A row of β-strand residues poses an awkward chemical problem for a helical binder. Greasy side chains sit between charged ones, and exposed backbone groups give up their water at a cost unless something else bonds to them. This was the surface on offer in YabP, a sporulation protein from a Bacillota bacterium.

The target sequence: MAESKIPGTEHKLVLLNQEQMDLSGISRVESFNPEEILLETSLGLLTIKGEGLDMHNLNLERGVVEIAGLVTEIRYSERTAGKRSILEKIFR

The starting design, a 63-residue minibinder: SLTREAVRFFERGLQEFSRAEEIVRRAGGEGAEEALREIKRARREFQRRFFELLQLLYALEAQ

Computed backbone of the complex, before any changes:
Amino acid sequence: MAESKIPGTEHKLVLLNQEQMDLSGISRVESFNPEEILLETSLGLLTIKGEGLDMHNLNLERGVVEIAGLVTEIRYSERTAGKRSILEKIFR
Amino acid sequence: SLTREAVRFFERGLQEFSRAEEIVRRAGGEGAEEALREIKRARREFQRRFFELLQLLYALEAQ
Repeated sequence: MAESKIPGTEHKLVLLNQEQMDLSGISRVESFNPEEILLETSLGLLTIKGEGLDMHNLNLERGVVEIAGLVTEIRYSERTAGKRSILEKIFR
Repeated sequence: SLTREAVRFFERGLQEFSRAEEIVRRAGGEGAEEALREIKRARREFQRRFFELLQLLYALEAQ
């Protein structure tokens, strides 16, 4: 039996014509503005940069997001919330 | 949770903006382009204000 009983654990990103992005596996929207969207996925943080970015659909129970606008950068990075953030505070 | 309920409300709002765009696009006619621009502007402001609310809700959960 699959362990994935929490919606959004499988992550997929589909980008059409650099201007329509469909995402799955999104657990949290960290920030949003028309130039930059920061999302938390089951695999880590996802940064989307662009121009005129607009969120057309969001369903965090199903883990899906639909974004329109010109996408210029897609970057994955390590999740910095939680324990790593705590460690940074301690070492300061 | 309050955050989950607020996000659900936001999700429904986004659906209504998309529905409004669809209705205007199907109707067409004079003024449709301006109406679409106004709907997009309103959705963007809705998103911006919700993001501010979301940051507050996340902070409350961290207590």

The binder met the target with two helices, and each mutation was made on the working design, the best one up to that point. All structures and binding changes here came from computation, with nothing measured in the lab.

## Design 1: Q55→R

The predicted consequence of Q55→R, in the binder's second helix, was weaker binding. The glutamine had hydrogen-bonded to the backbone of target E30. Arginine is longer and may have overshot that partner, though the variant could not be placed with confidence. The starting design stayed.

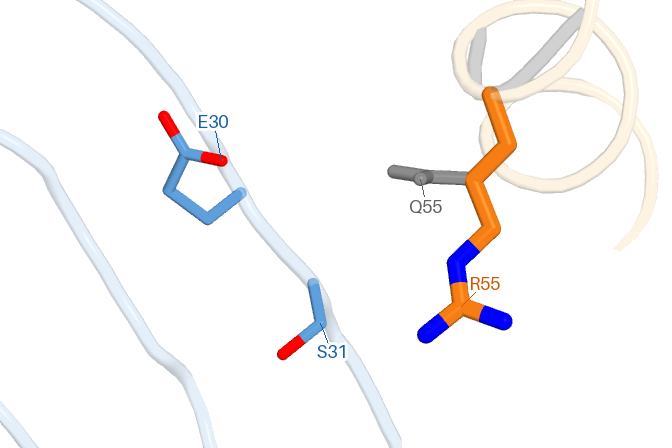
Q55→R near target E30 and S31, with the variant laid onto the earlier design's pose (old side chain gray, new one orange, target residues blue). In every panel, a dashed line is a polar contact in that particular model; the description keeps to bonds found in a majority of the models.

## Design 2: Y58→E

The Y58→E variant was expected to lose affinity and was dropped. This second-helix tyrosine had rested against target R28 and bonded to the backbone of V29. Glutamate might seem a natural partner for arginine, but no reliable complex emerged, suggesting that charge could not replace the ring and hydroxyl.

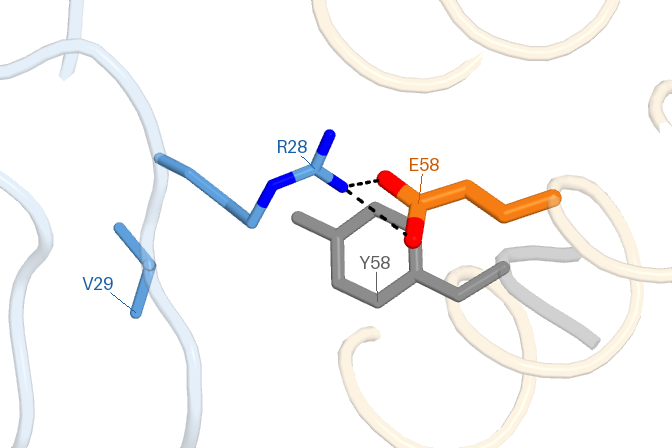
Y58→E with target R28 and V29.

## Design 3: Q47→Y

With Q47→Y, also in the second helix, computed affinity decreased sharply. The glutamine had touched target F32 and M55 while hydrogen-bonding to D54 and the M55 backbone. A bulky ring probably could not satisfy those partners in the same space. The variant's position was uncertain, and glutamine stayed.

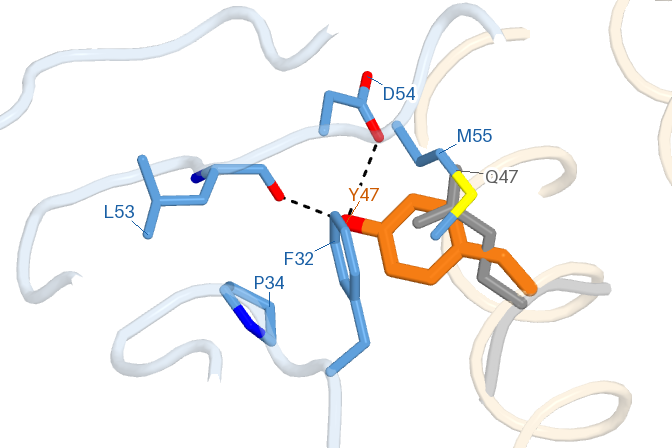
Q47→Y with target F32, P34, L53, D54 and M55.

## Design 4: V7→I

V7→I, in the first helix, reinforced the modelled interaction. Both side chains lay against target L60, so isoleucine's extra carbon presumably made an existing hydrophobic contact snugger. This became the working design.

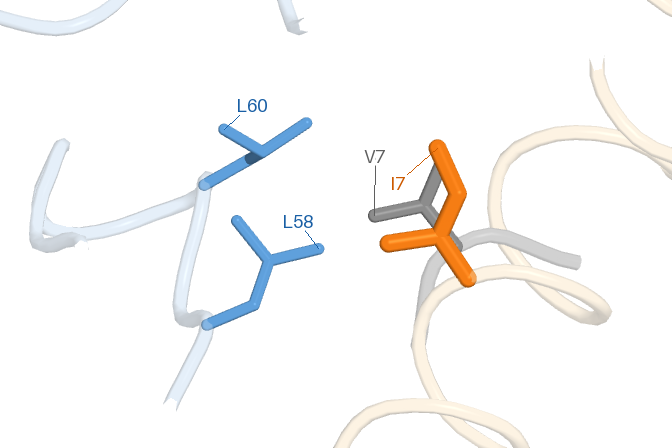
V7→I with target L58 and L60.

## Design 5: Q47→M

The predicted result of Q47→M was much weaker binding, with no dependable arrangement of the chains. Methionine is close to glutamine in size and could suit target F32 and M55, but it lacks the amide that had bonded to D54 and the M55 backbone. Avoiding bulk was apparently not enough, and the mutation was discarded.

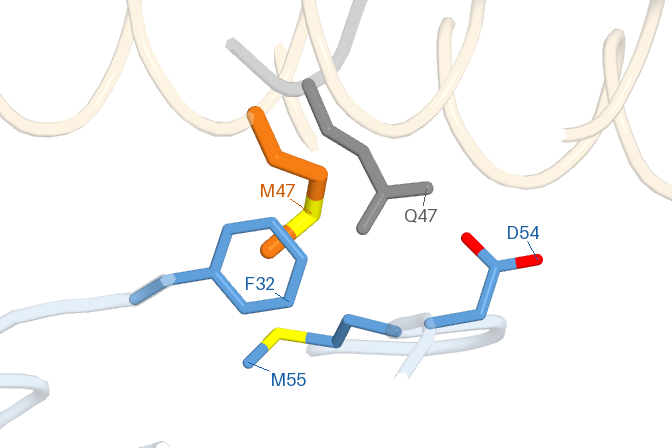
Q47→M with target F32, D54 and M55.

## Design 6: E11→K

The E11→K variant was expected to lose much of its affinity. This first-helix glutamate had lain along target L58 and N59 and hydrogen-bonded to the L60 backbone. A carboxylate can accept a bond from a backbone NH, whereas charged lysine only donates. That may be why the complex became uncertain, and E11 was kept.

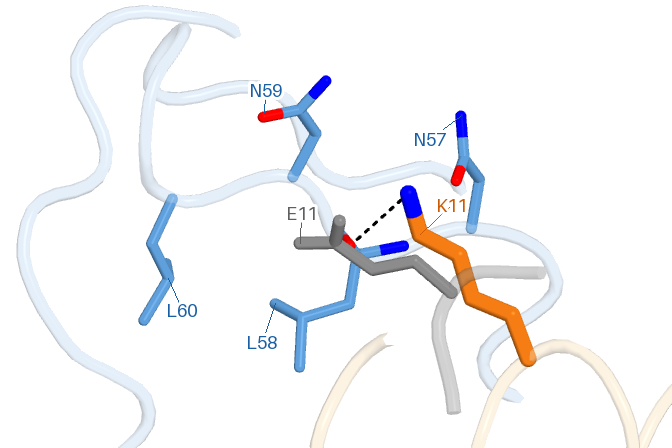
E11→K with target N57, L58, N59 and L60.

## Design 7: R43→F

Computed affinity fell steeply with R43→F. From the second helix, arginine had formed a salt bridge with target D54 and a hydrogen bond with H56, leaning on both. Phenylalanine can supply neither bond, a likely reason that no convincing binding mode was found. Arginine stayed.

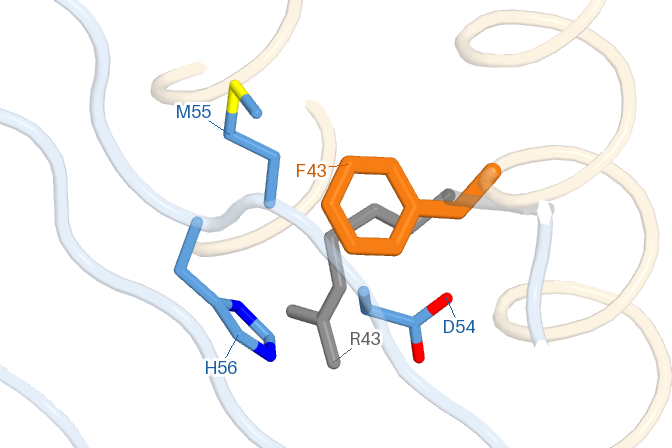
R43→F with target D54, M55 and H56.

## Design 8: F51→L

F51→L undermined the modelled interaction and was set aside. Leucine touched target S31 and F32 from the second helix, just as phenylalanine had, but binder F10 lost contact with target M55. The smaller hydrophobe seemed to loosen the fit while adding no new chemistry.

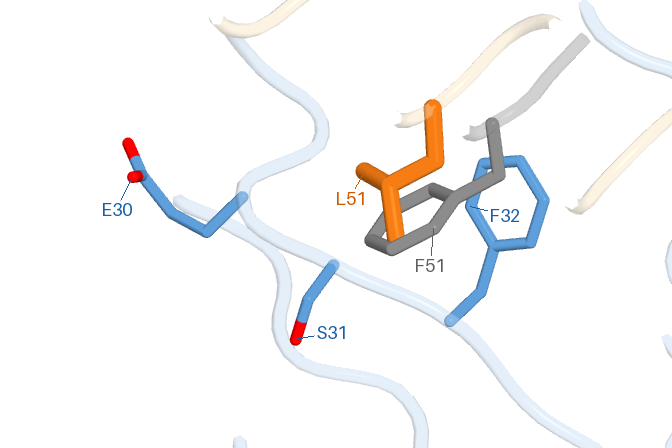
F51→L with target E30, S31 and F32.

## Design 9: F51→Y

The consequence of F51→Y was far weaker predicted binding, and the model could not settle on a placement. The added hydroxyl sits at the far tip of the ring, where it may have crowded the target strand around S31 and F32. The working design was unchanged.

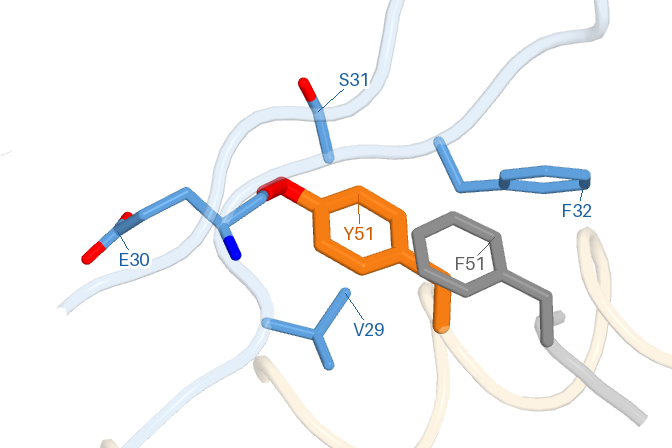
F51→Y with target V29, E30, S31 and F32.

## Design 10: Q47→P

The Q47→P variant was predicted to lose a great deal of affinity and was not kept. Proline has no amide side chain for target D54 or the M55 backbone, and it tends to kink a helix. Either could explain the lack of a trustworthy complex.

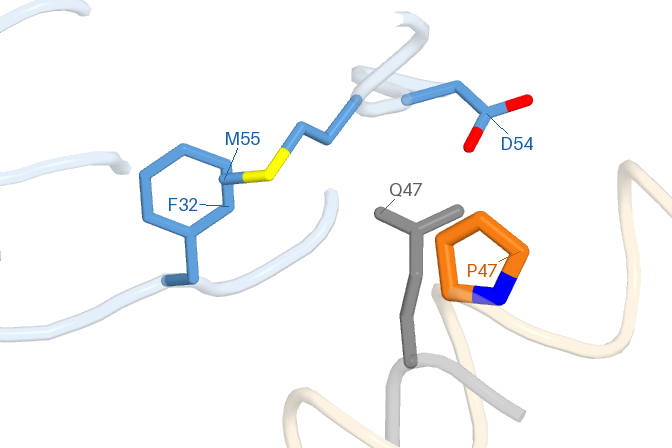
Q47→P with target F32, D54 and M55.

## Design 11: E11→Y

Expected affinity dropped sharply with E11→Y, and the binder's placement was again doubtful. Tyrosine offered more surface for target L58 and N59 but, like lysine, was probably a poor substitute for the carboxylate at the L60 backbone. Glutamate remained.

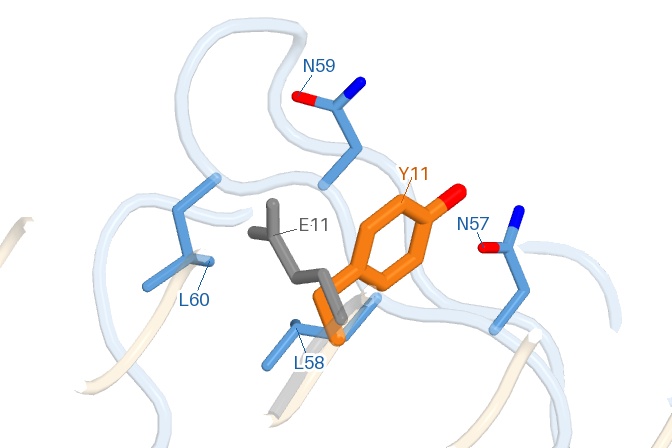
E11→Y near target N57, L58, N59 and L60, with the variant laid onto the earlier design's pose.

## Design 12: F51→N

With F51→N, the modelled interaction was greatly reinforced. Asparagine gave up the contact with target S31, but still touched F32 and now hydrogen-bonded to its backbone. Elsewhere, binder S18 gained a bond to the target's H56 backbone, and binder Y58 settled against target E30.

This spot apparently suited a short polar group able to meet the backbone, something neither leucine nor tyrosine provided. N51 joined I7 in the working design.

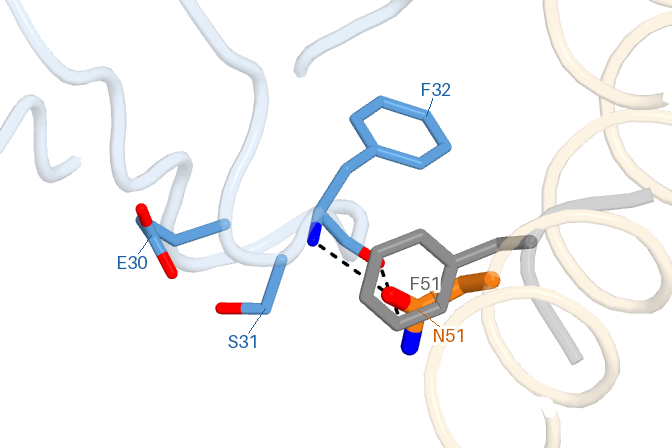
F51→N with target E30, S31 and F32.

## Design 13: R48→L

R48→L, in the second helix, preserved predicted binding at about the same level. Arginine had had no consistent partner on the target. Leucine reached target P34, but binder R43 stopped leaning on target D54, and the changes may have offset each other. R48 was retained.

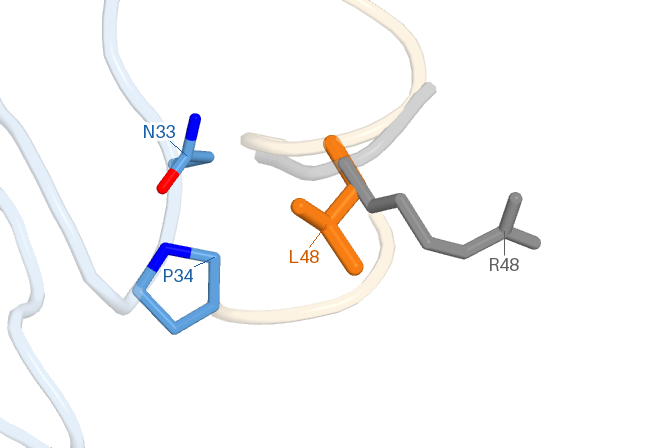
R48→L with target N33 and P34.

## Design 14: Q47→N

The Q47→N variant was expected to gain affinity. Asparagine kept the hydrogen bonds to target D54 and the M55 backbone, and still touched F32 and M55. Both it and binder R43 no longer packed against D54, and binder S18 lost its new backbone bond.

These contacts do not explain the gain. One possibility is that asparagine, which unlike tyrosine, methionine or proline retains the amide, made the same bonds with less flexibility to give up. N47 was carried forward with I7 and N51.

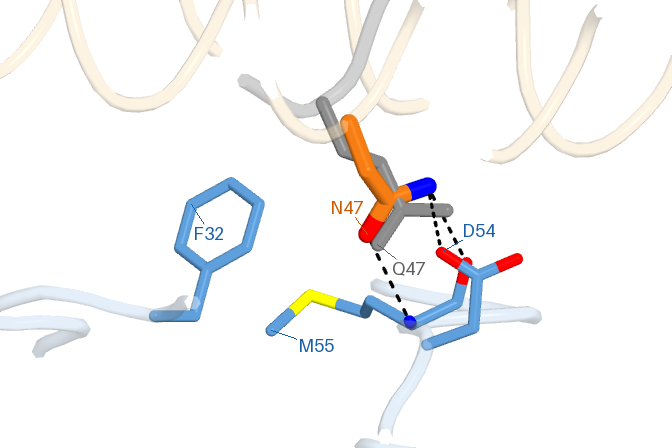
Q47→N with target F32, D54 and M55.

## Design 15: R4→I

Computed affinity was roughly maintained with R4→I, near the start of the first helix. Neither side chain engaged the target consistently, which probably explains the tolerance. Binder R44 lost a bond to the target's L53 backbone at little apparent cost. The mutation was not adopted.

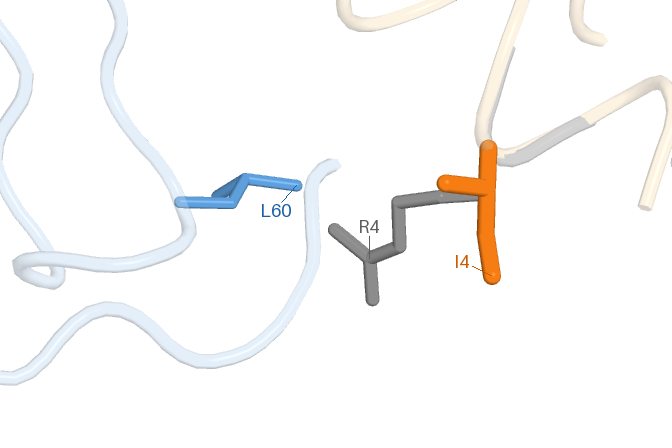
R4→I with target L60.

## Design 16: R43→S

R43→S undermined the predicted interaction. Serine only grazed target D54, losing the salt bridge and the bond to H56. Binder R44 also let go of target G52 and L53, and a new salt bridge between binder R8 and target E61 did not make up the difference. Together with phenylalanine, this suggested a need for reach and positive charge, so R43 stayed.

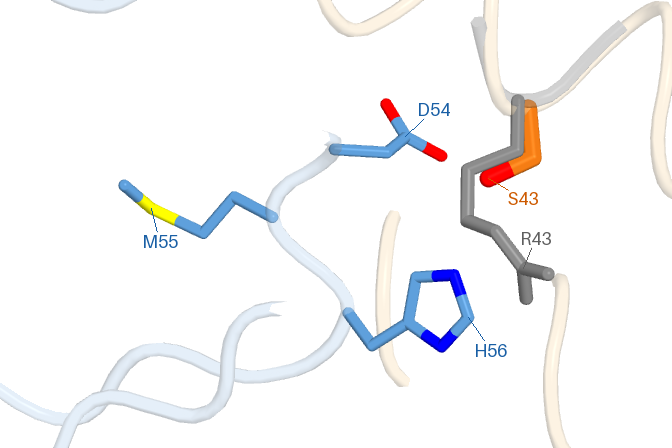
R43→S with target D54, M55 and H56.

## Design 17: F10→W

The modelled consequence of F10→W was weaker binding. This first-helix phenylalanine had nestled among target F32, M55 and L58. Tryptophan kept the latter two but traded F32 for V29, while binder R44 lost its hold on target G52 and L53. The larger ring may have nudged the binder out of position, and it was dropped.

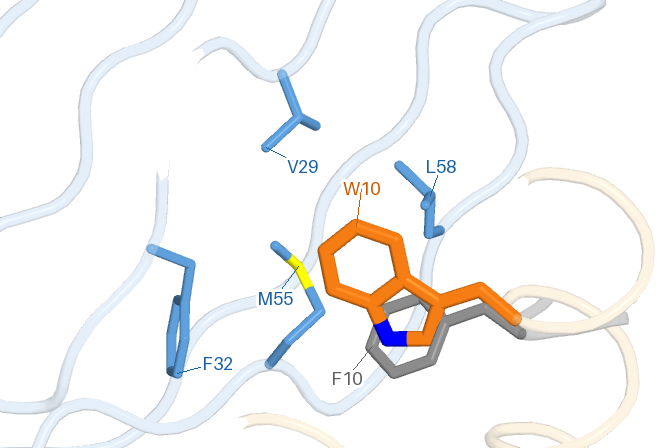
F10→W with target V29, F32, M55 and L58.

## Design 18: S18→D

The S18→D variant was expected to lose affinity heavily and was discarded. This first-helix serine had only brushed target H56, and aspartate formed a hydrogen bond to it. However, binder N47 no longer packed against target M55, and binder R44 lost its packing with target G52 and its bond to the L53 backbone. The new bond may have come at the price of a poorer overall fit.

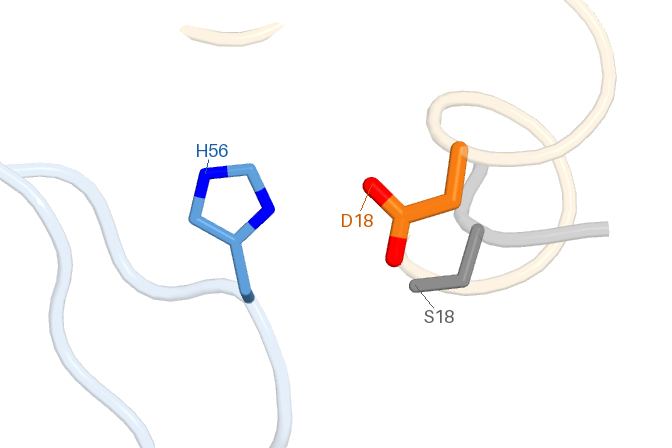
S18→D with target H56.

## Design 19: L14→N

Predicted affinity decreased greatly with L14→N. From the first helix, leucine had covered target M55, H56 and N57. Asparagine made only glancing contact with the first two, and binder R44 again came away from target G52 and L53. Here an amide seemed to sacrifice hydrophobic packing without finding a partner, and leucine stayed.

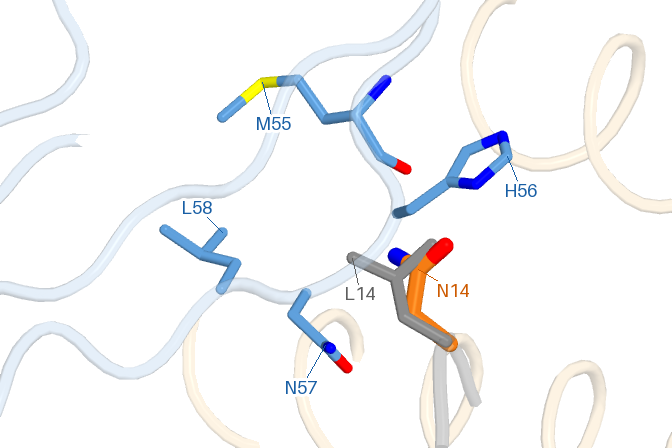
L14→N with target M55, H56, N57 and L58.

## What the target wants

The best design overall was design 14, carrying V7→I/Q47→N/F51→N. It was predicted to bind far better than the start, with a confidently modelled interface.

Its sequence: SLTREAIRFFERGLQEFSRAEEIVRRAGGEGAEEALREIKRARREFNRRFNELLQLLYALEAQ

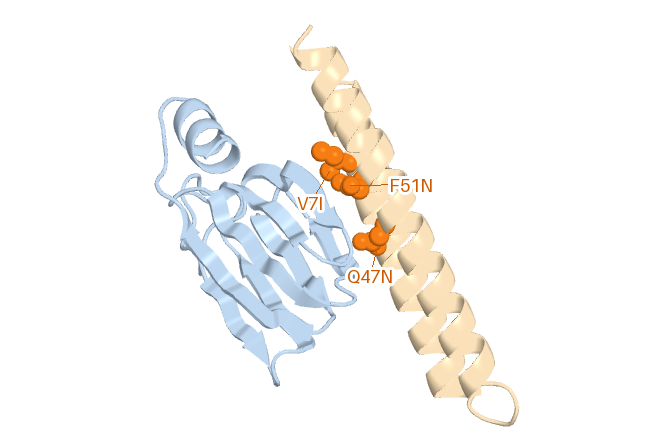
The final complex, with the target pale blue, the binder pale orange and the side chains that differ from the start as orange spheres.

On the binder's first helix, the predictions favored well-fitted hydrophobes: I7 against target L60, F10 among target F32, M55 and L58, and L14 over target M55 to N57. Alongside them, they favored glutamate at position 11 for the target's L60 backbone.

On the second helix, they favored precisely placed polar groups. Short amides suited binder position 47, facing target D54 and the M55 backbone, and position 51, facing the F32 backbone. Binder R43 paired with target D54 and H56, while binder Q55 and Y58 bonded to the backbones of target E30 and V29. Binder R44, at the target's G52 and L53 backbone, and F50, against target F32, also formed part of the interface but were never mutated.

Binder positions 4 and 48 tolerated a hydrophobe without predicted benefit. Elsewhere, the predictions argued against extra bulk at 10, 47 or 51, an amide at 14, an acid at 18 and proline at 47. Above all, they disfavored giving up a backbone hydrogen bond or the D54 salt bridge for a side chain that merely looked complementary.